Tuning a nanobody against PxpA

The starting design is a nanobody that sits on a mostly helical patch of its target, the 5-oxoprolinase subunit PxpA from Pseudomonadota. All structures and outcomes here come from computational prediction, and none has been measured.

Target sequence: MPNLIPTTQQLHIDLNADLGEGSVNEEAILALVSSANIACGGHTGDERSMRQALHLAKRYGVAVGAHPSFPDREHFGRKPMQMASEQLLHSLQQQIQSLATIAAEVEIPLTHIKPHGALYNQAASDPQLAELIIELILSSGNIYKLFVLAGSKLATRARTAGIDVIEEAFADRRYRRDGSLVPRNMEGAVIEFIPDAIQQSLDLIQTNRIQSIEQEPITMHAQTLCVHGDGAHALSLIRQLKFAFADQQIQIHSYLTSPT

Starting design: QWQLVESGGGLVQAGGSLRLSCTASGFDVSDYFNGWYRQTAGNEREWVALIARFGPINYADSVKGRFTISRDNAKNTVYLQMNSLKPEDTAVYYCTAIGLTSSGDMKRYWGQGTPVTVSS

Computed backbone of the complex, before any changes:
């Protein structure tokens, strides 16, 4: 019997947030999450913002990763960008290296990479961008976990290449029945009613299902849940999520670090 | 048929050198990420070296400065030059290729492995 030891009785989820992006309440968010994705010069961020985010993450014991993007500050990395593959790879390597250098000085390890914006969304399904992300991870020595949209083709492609993949779901975004996110610029893309975002998160963690906008349930497995830090009620959502998770015996912790 | 065939393994004294070869058939190595892994009994395969399609070569810390990966596209062959060999380098060495098929699927191919024994 493979489950003679009840190792699956306890439900766990990593809770992640984007940092170094100019959101209010970044320190308060860090006190509540288990991992953070730090903007590293592509869509925003500079040495000062990266160093500040890393120091705060270390203070709160939060696992940190790079949040690289298309190098497009004007559109905050949210617009698809045409680049030669070698040029994009070089930009992403420079973004990660910039953060890694500062992380070494601060004495906090980088554990993962989560692409930002259009890069994240396009790489989820586009095979050529997936291959480029895979090359980025492998050419860095395959020492980083990769956050990907849960159930995406990138998850399968990256695992096939031997990458340690962490599948990500979103507390306050709506899904299409094919498992993709409703585009951010469409009405209803963001779940603004906190009880609905909490119910979506509980359904995901407890039943591996999410209701799509087409009212067709999607099977979904995720190890990390993204909470956005730039909304008017981001802290309220995160606090209410933590209360709901505690009430339902769901532990928030990172799969990404060993305690020191 | 898509195949990777390793050769060049064998017995060598500590401090010696070996050159492993991995010849591909059915696909071009230049279209793929190529690498070498090794495996000792009772352990998972350990990454040794990677040569990417566009750029950098990376090595495991345990072999840096001693091993060199290279690729000869004209011969459709990937090499692992192993210098200053140590008894802890004893393993079965596998070459691998990873990349997209024409259908957009990511595929990983393994050779059957070539044993390397480094005696003290």
């Amino acid at each position: 019997m493979p489950n003679l030891i009840p190792t699956t009785q306890q439900l766990h989820i990593d809770l992640n947030a984007d940092l170094g992006e100019g959101s209010v309440n970044e320190e308060a968010i860090l006190a509540l999450v288990s991992s953070a994705n730090i903007a590293c010069g592509g869509h925003t961020g500079d040495e000062r913002s990266m160093r500040q985010a890393l120091h705060l993450a270390k203070r709160y014991g939060v696992a940190v990763g790079a949040h690289p993007s298309f190098p497009d500050r004007e559109h905050f990395g949210r617009k698809p960008m045409q680049m030669a593959s070698e040029q994009l790879l070089h930009s992403l390597q420079q973004q990660i290296q910039s953060l890694a250098t500062i992380a070494a000085e601060v004495e906090i390890p980088l554990t993962h990479i989560k692409p930002h914006g259009a890069l994240y969304n396009q790489a989820a399904s586009d095979p050529q961008l997936a291959e480029l992300i895979i090359e980025l991870i492998l050419s860095s020595g395959n020492i980083y976990k990769l956050f990907v949209l849960a159930g995406s083709k990138l998850a399968t492609r990256a695992r096939t290449a031997g990458i340690d993949v962490i599948e990500e779901a979103f507390a306050d975004r709506r899904y299409r029945r094919d498992g993709s996110l409703v585009p951010r610029n469409m009405e209803g893309a963001v779940i603004e009613f906190i009880p609905d975002a909490i119910q979506q998160s509980l359904d995901l963690i407890q039943t591996n299902r999410i209701q799509s906008i087409e009212q067709e349930p999607i099977t979904m497995h995720a190890q990390t849940l993204c909470v956005h830090g730039d909304g008017a009620h981001a802290l309220s959502l995160i606090r209410q999520l933590k209360f709901a998770f505690a009430d339902q015996q769901i532990q928030i912790h990172s799969y990404l670090t060993s305690p020191t | 048929q898509w195949q990777l065939v390793e050769s060049g393994g064998g017995l060598v004294q500590a401090g010696g050198s070996l050159r492993l070869s991995c010849t591909a058939s059915g696909f071009d190595v230049s279209d793929y990420f190529n690498g070498w892994y090794r495996q000792t009994a009772g352990n998972e395969r350990e990454w040794v070296a990677l040569i990417a399609r566009f750029g950098p070569i990376n090595y495991a810390d345990s072999v840096k400065g001693r091993f060199t990966i290279s690729r000869d596209n004209a011969k459709n062959t990937v090499y692992l030059q192993m210098n200053s060999l140590k008894p802890e380098d004893t393993a079965v060495y596998y070459c691998t290729a990873i990349g997209l098929t024409s259908s957009g699927d990511m595929k990983r191919y393994w050779g059957q492995g070539t044993p390397v024994t480094v005696s003290s």

Numbering runs sequentially along each chain and follows no antibody scheme. The binder's CDR1 lays F33 on the target helix that carries E131, E135 and L138. CDR2 meets the same helix, CDR3 reaches from target P127 across to R157, T160 and A161, and framework W47 rests on target G141.

1. Problem: M106Q replaces a CDR3 methionine that lies against target E131, R157 and T160. Say whether it raises binding. Solution: It doesn't; predicted binding falls sharply, and the starting design remains the parent sequence. The variant cannot be placed reliably on the target. A polar amide is probably a poor substitute for methionine against the carbon-rich parts of those side chains.

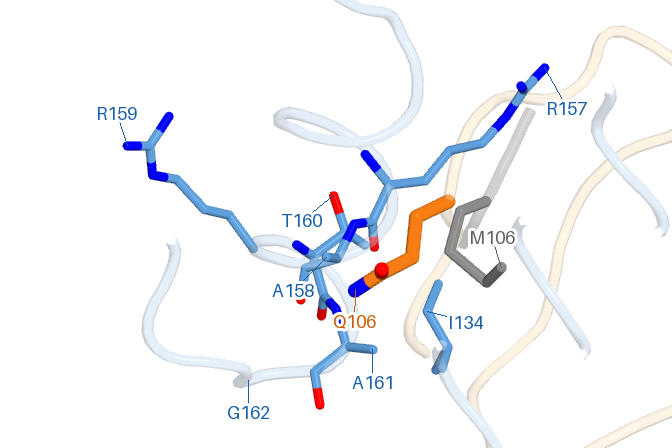
M106Q laid onto the earlier pose near target I134, R157 and T160, with the old side chain gray, the new one orange and target residues blue. Only one of the repeated predictions is pictured each time, with dashes for its possible hydrogen bonds; a bond that most other predictions lack is treated as absent in the text.

2. Problem: R108 in CDR3 hydrogen-bonds to the backbone of target A161. Is binding lost with R108Q? Solution: Yes, predicted binding declines, so R108 stays. No dependable pose emerges, but the shorter, neutral glutamine may be less able to reach that backbone.

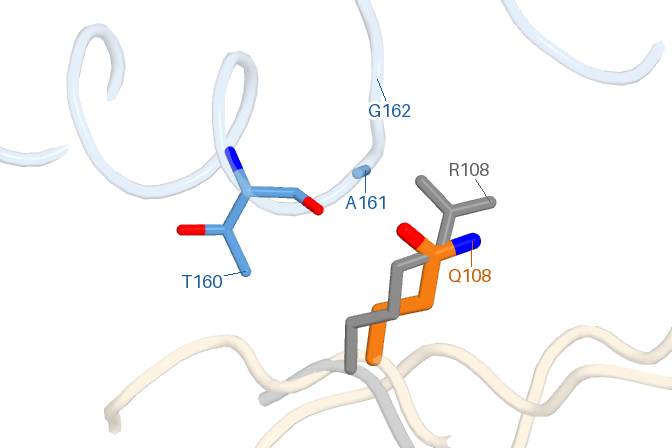
R108Q beside target T160, A161 and G162.

3. Problem: G104 in CDR3 uses its backbone to hydrogen-bond to target R157. Does G104R bind more tightly or more loosely than the parent sequence? Solution: Far more loosely in the prediction, and it is dropped. Its placement is uncertain, though a bulky, positive side chain could both crowd and repel R157.

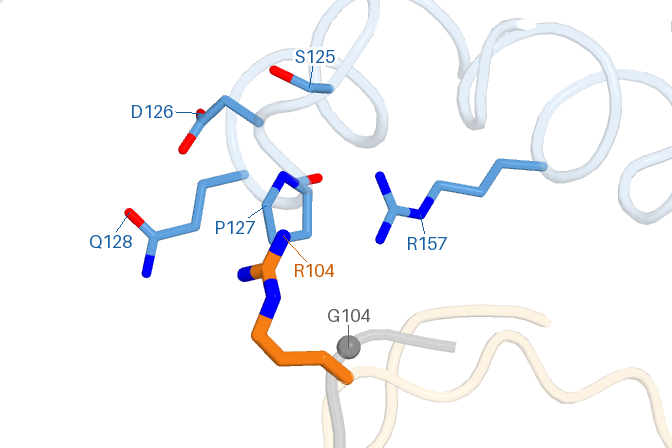
G104R laid onto the earlier pose near target D126, P127 and R157.

4. Problem: P56 in CDR2 only grazes target Q93 and S139. Say whether P56S raises binding. Solution: It does in the model, and P56S enters the parent sequence. S56 settles against S139, while binder N58 takes over from W47 in packing against target G141. Removing the rigid proline may let the loop fit the helix end more closely.

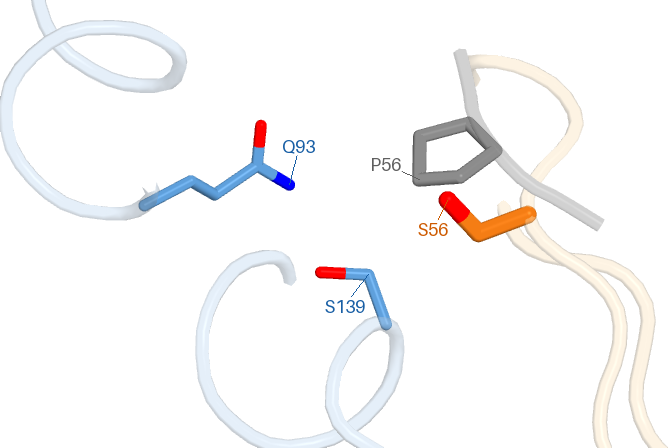
P56S with target Q93 and S139.

5. Problem: F33 in CDR1 covers target E131, I134, E135 and L138. Is binding lost with F33R? Solution: Yes, predicted binding drops steeply, and F33 stays. The model finds no convincing pose. Although the glutamates might seem to invite arginine, I134 and L138 probably need a hydrophobic partner.

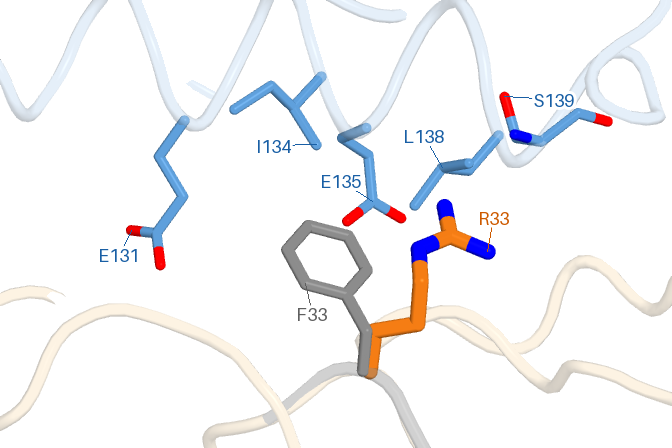
F33R laid onto the earlier pose at target E131, I134, E135 and L138.

6. Problem: N58 in CDR2 now rests on target G141 and hydrogen-bonds to its backbone. Would you expect N58F to bind more tightly or more loosely? Solution: More loosely, by prediction, so N58 stays. F58 still touches G141 but makes no hydrogen bond, which may explain the decline. Elsewhere, binder R108 gains contact with target T160, and binder R53 loses its salt bridge to target E135.

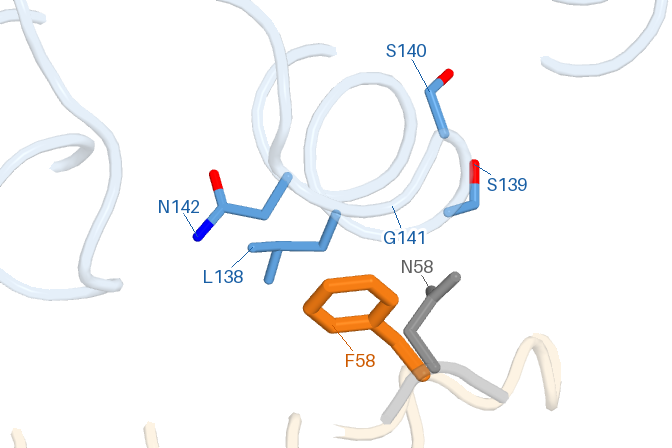
N58F near target S139, G141 and N142.

7. Problem: R53 in CDR2 leans on target E131 and forms salt bridges with E131 and E135. Say whether R53H raises binding. Solution: It doesn't; it lowers predicted binding and is set aside. H53 merely brushes E135, and binder N58 shifts its packing from target G141 to S139. Histidine, shorter and mostly neutral, seems ill suited to this acidic patch.

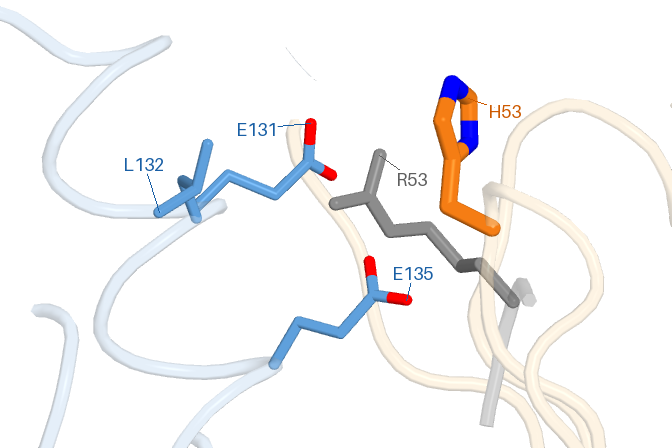
R53H facing target E131, L132 and E135.

8. Problem: F54 in CDR2 contacts target E86, L89 and E135, and its backbone hydrogen-bonds to E135. Is binding lost with F54L? Solution: No, predicted binding is about the same, and the parent sequence keeps F54. L54 retains the packing and hydrogen bond at E135, suggesting that the ring's reach to E86 and L89 adds little.

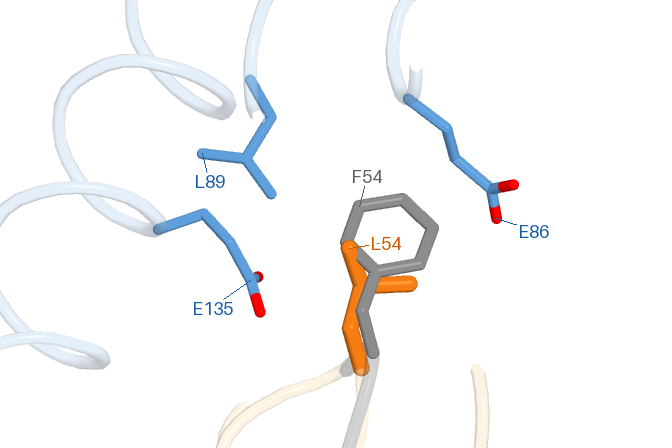
F54L among target E86, L89 and E135.

9. Problem: L100 in CDR3 sits against target P127 and E131. Does L100E bind more tightly or more loosely than the parent sequence? Solution: Much more loosely, the model predicts, so L100 stays. There is no trustworthy pose to inspect, but the mutation likely trades hydrophobic packing for repulsion from E131.

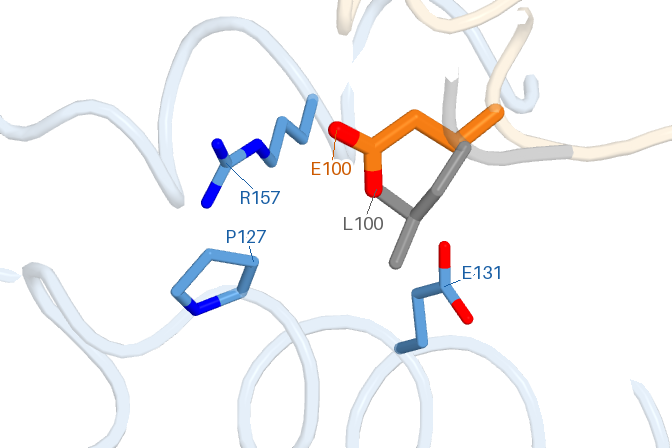
L100E with target P127, E131 and R157.

10. Problem: This round returns to binder R53, which pairs with target E131 and E135. Say whether R53N raises binding. Solution: It doesn't; computed binding weakens, and R53 stays. N53 hardly reaches either glutamate. Contacts shift nearby: binder F54 trades target E86 and L89 for L132, binder S56 hydrogen-bonds to target E135, and binder W47 replaces N58 against target G141. As with histidine, lost length and charge are the likely cause.

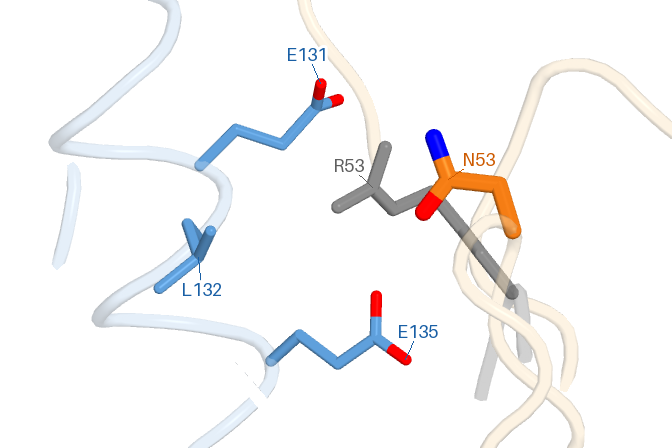
R53N facing target E131, L132 and E135.

11. Problem: G104L adds an uncharged side chain to the CDR3 glycine whose backbone bonds to target R157. Is binding lost? Solution: Yes, modelled binding declines, and glycine stays. L104 keeps that bond and touches target P127, and binder W47, L50 and M106 also gain contacts. However, binder F54 loses its hold on target L89 and E135. Taken with G104R, this suggests that bulk here disturbs how the whole binder sits.

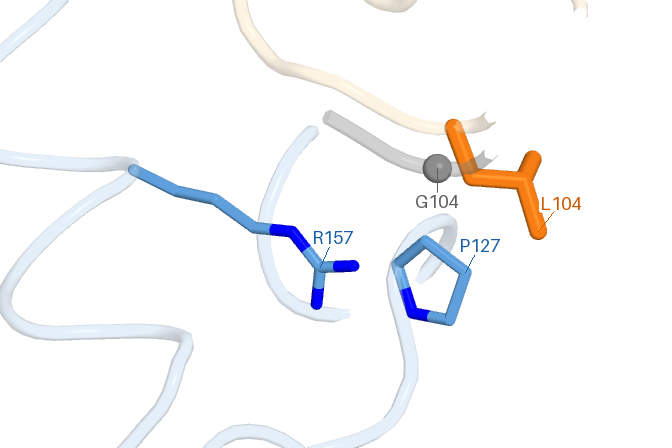
G104L beside target P127 and R157.

12. Problem: I98 in CDR3 touches target A161. Would you expect I98L to bind more tightly or more loosely? Solution: Far more tightly in the prediction, and I98L joins the parent sequence. L98 reaches T160 as well as A161, and the backbone of binder R53 gains a hydrogen bond to target E135. Leucine and isoleucine are the same size, so the gain presumably comes from shape.

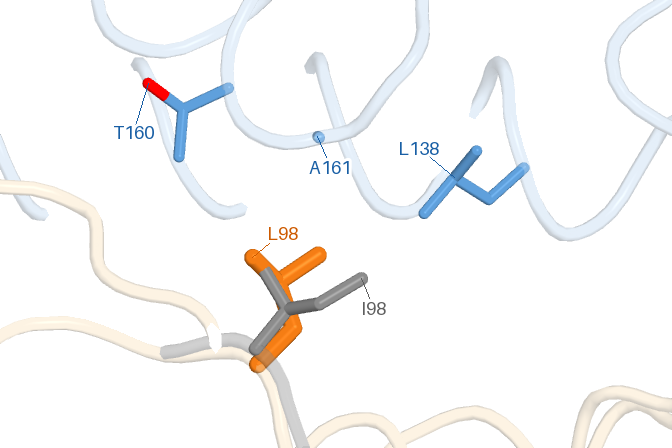
I98L near target L138, T160 and A161.

13. Problem: A52 in CDR2 now makes only glancing contact with target E135. Say whether A52T raises binding. Solution: It does, by prediction, and A52T is carried forward. T52 hydrogen-bonds to E135 and fits against target E135, L138 and S139, although binder R53 gives up its salt bridge to E135. Threonine's hydroxyl and methyl groups appear to suit this partly polar, partly hydrophobic spot.

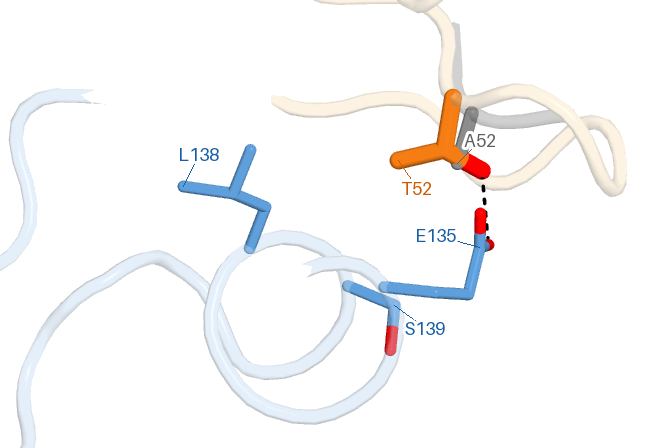
A52T with target E135, L138 and S139.

14. Problem: L98 in CDR3 lies on target T160 and A161. Is binding lost with L98V? Solution: No, predicted binding is roughly preserved, and the parent sequence keeps L98. V98 touches the same residues, and binder R108 gains a hydrogen bond to the T160 backbone. Valine branches near the backbone just as isoleucine does, so contact with T160 may matter more than branching.

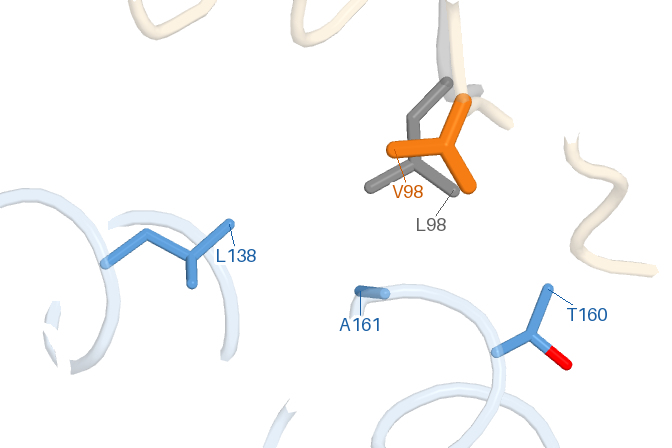
L98V near target L138, T160 and A161.

The best design overall is A52T+P56S+I98L. It has a confidently modelled interface and is predicted to bind far better than the starting design.

Final sequence: QWQLVESGGGLVQAGGSLRLSCTASGFDVSDYFNGWYRQTAGNEREWVALITRFGSINYADSVKGRFTISRDNAKNTVYLQMNSLKPEDTAVYYCTALGLTSSGDMKRYWGQGTPVTVSS

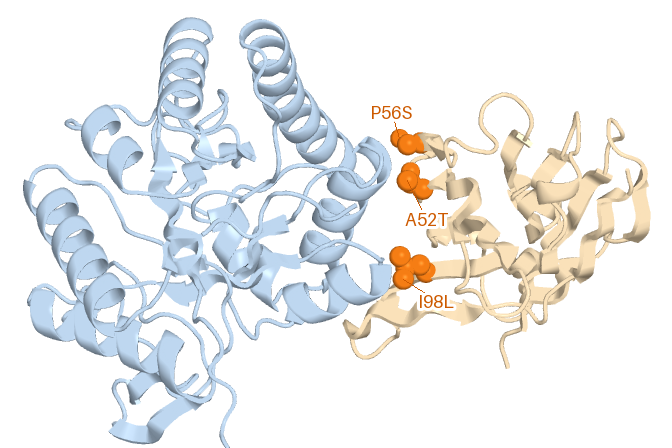
The whole final complex, with the target pale blue, the binder pale orange and the side chains that differ from the start as orange spheres.

For this target, the predictions favor hydrophobic side chains at binder positions 33, 100 and 106, here phenylalanine, leucine and methionine. At 98 they favor leucine or valine, lying against target T160 and A161. In CDR2 they favor threonine at 52 to bond with target E135, arginine at 53 to pair with target E131, serine at 56 against target S139, and asparagine at 58 to bond with the target backbone. Position 54 accepts phenylalanine or leucine.

The predictions argue against arginine at 33, glutamate at 100 and glutamine at 106, so nearby target charges are a poor reason to give up hydrophobic packing. They also disfavor phenylalanine at 58, shorter and largely neutral replacements for R53 or R108, and bulky side chains at 104, where glycine fares best.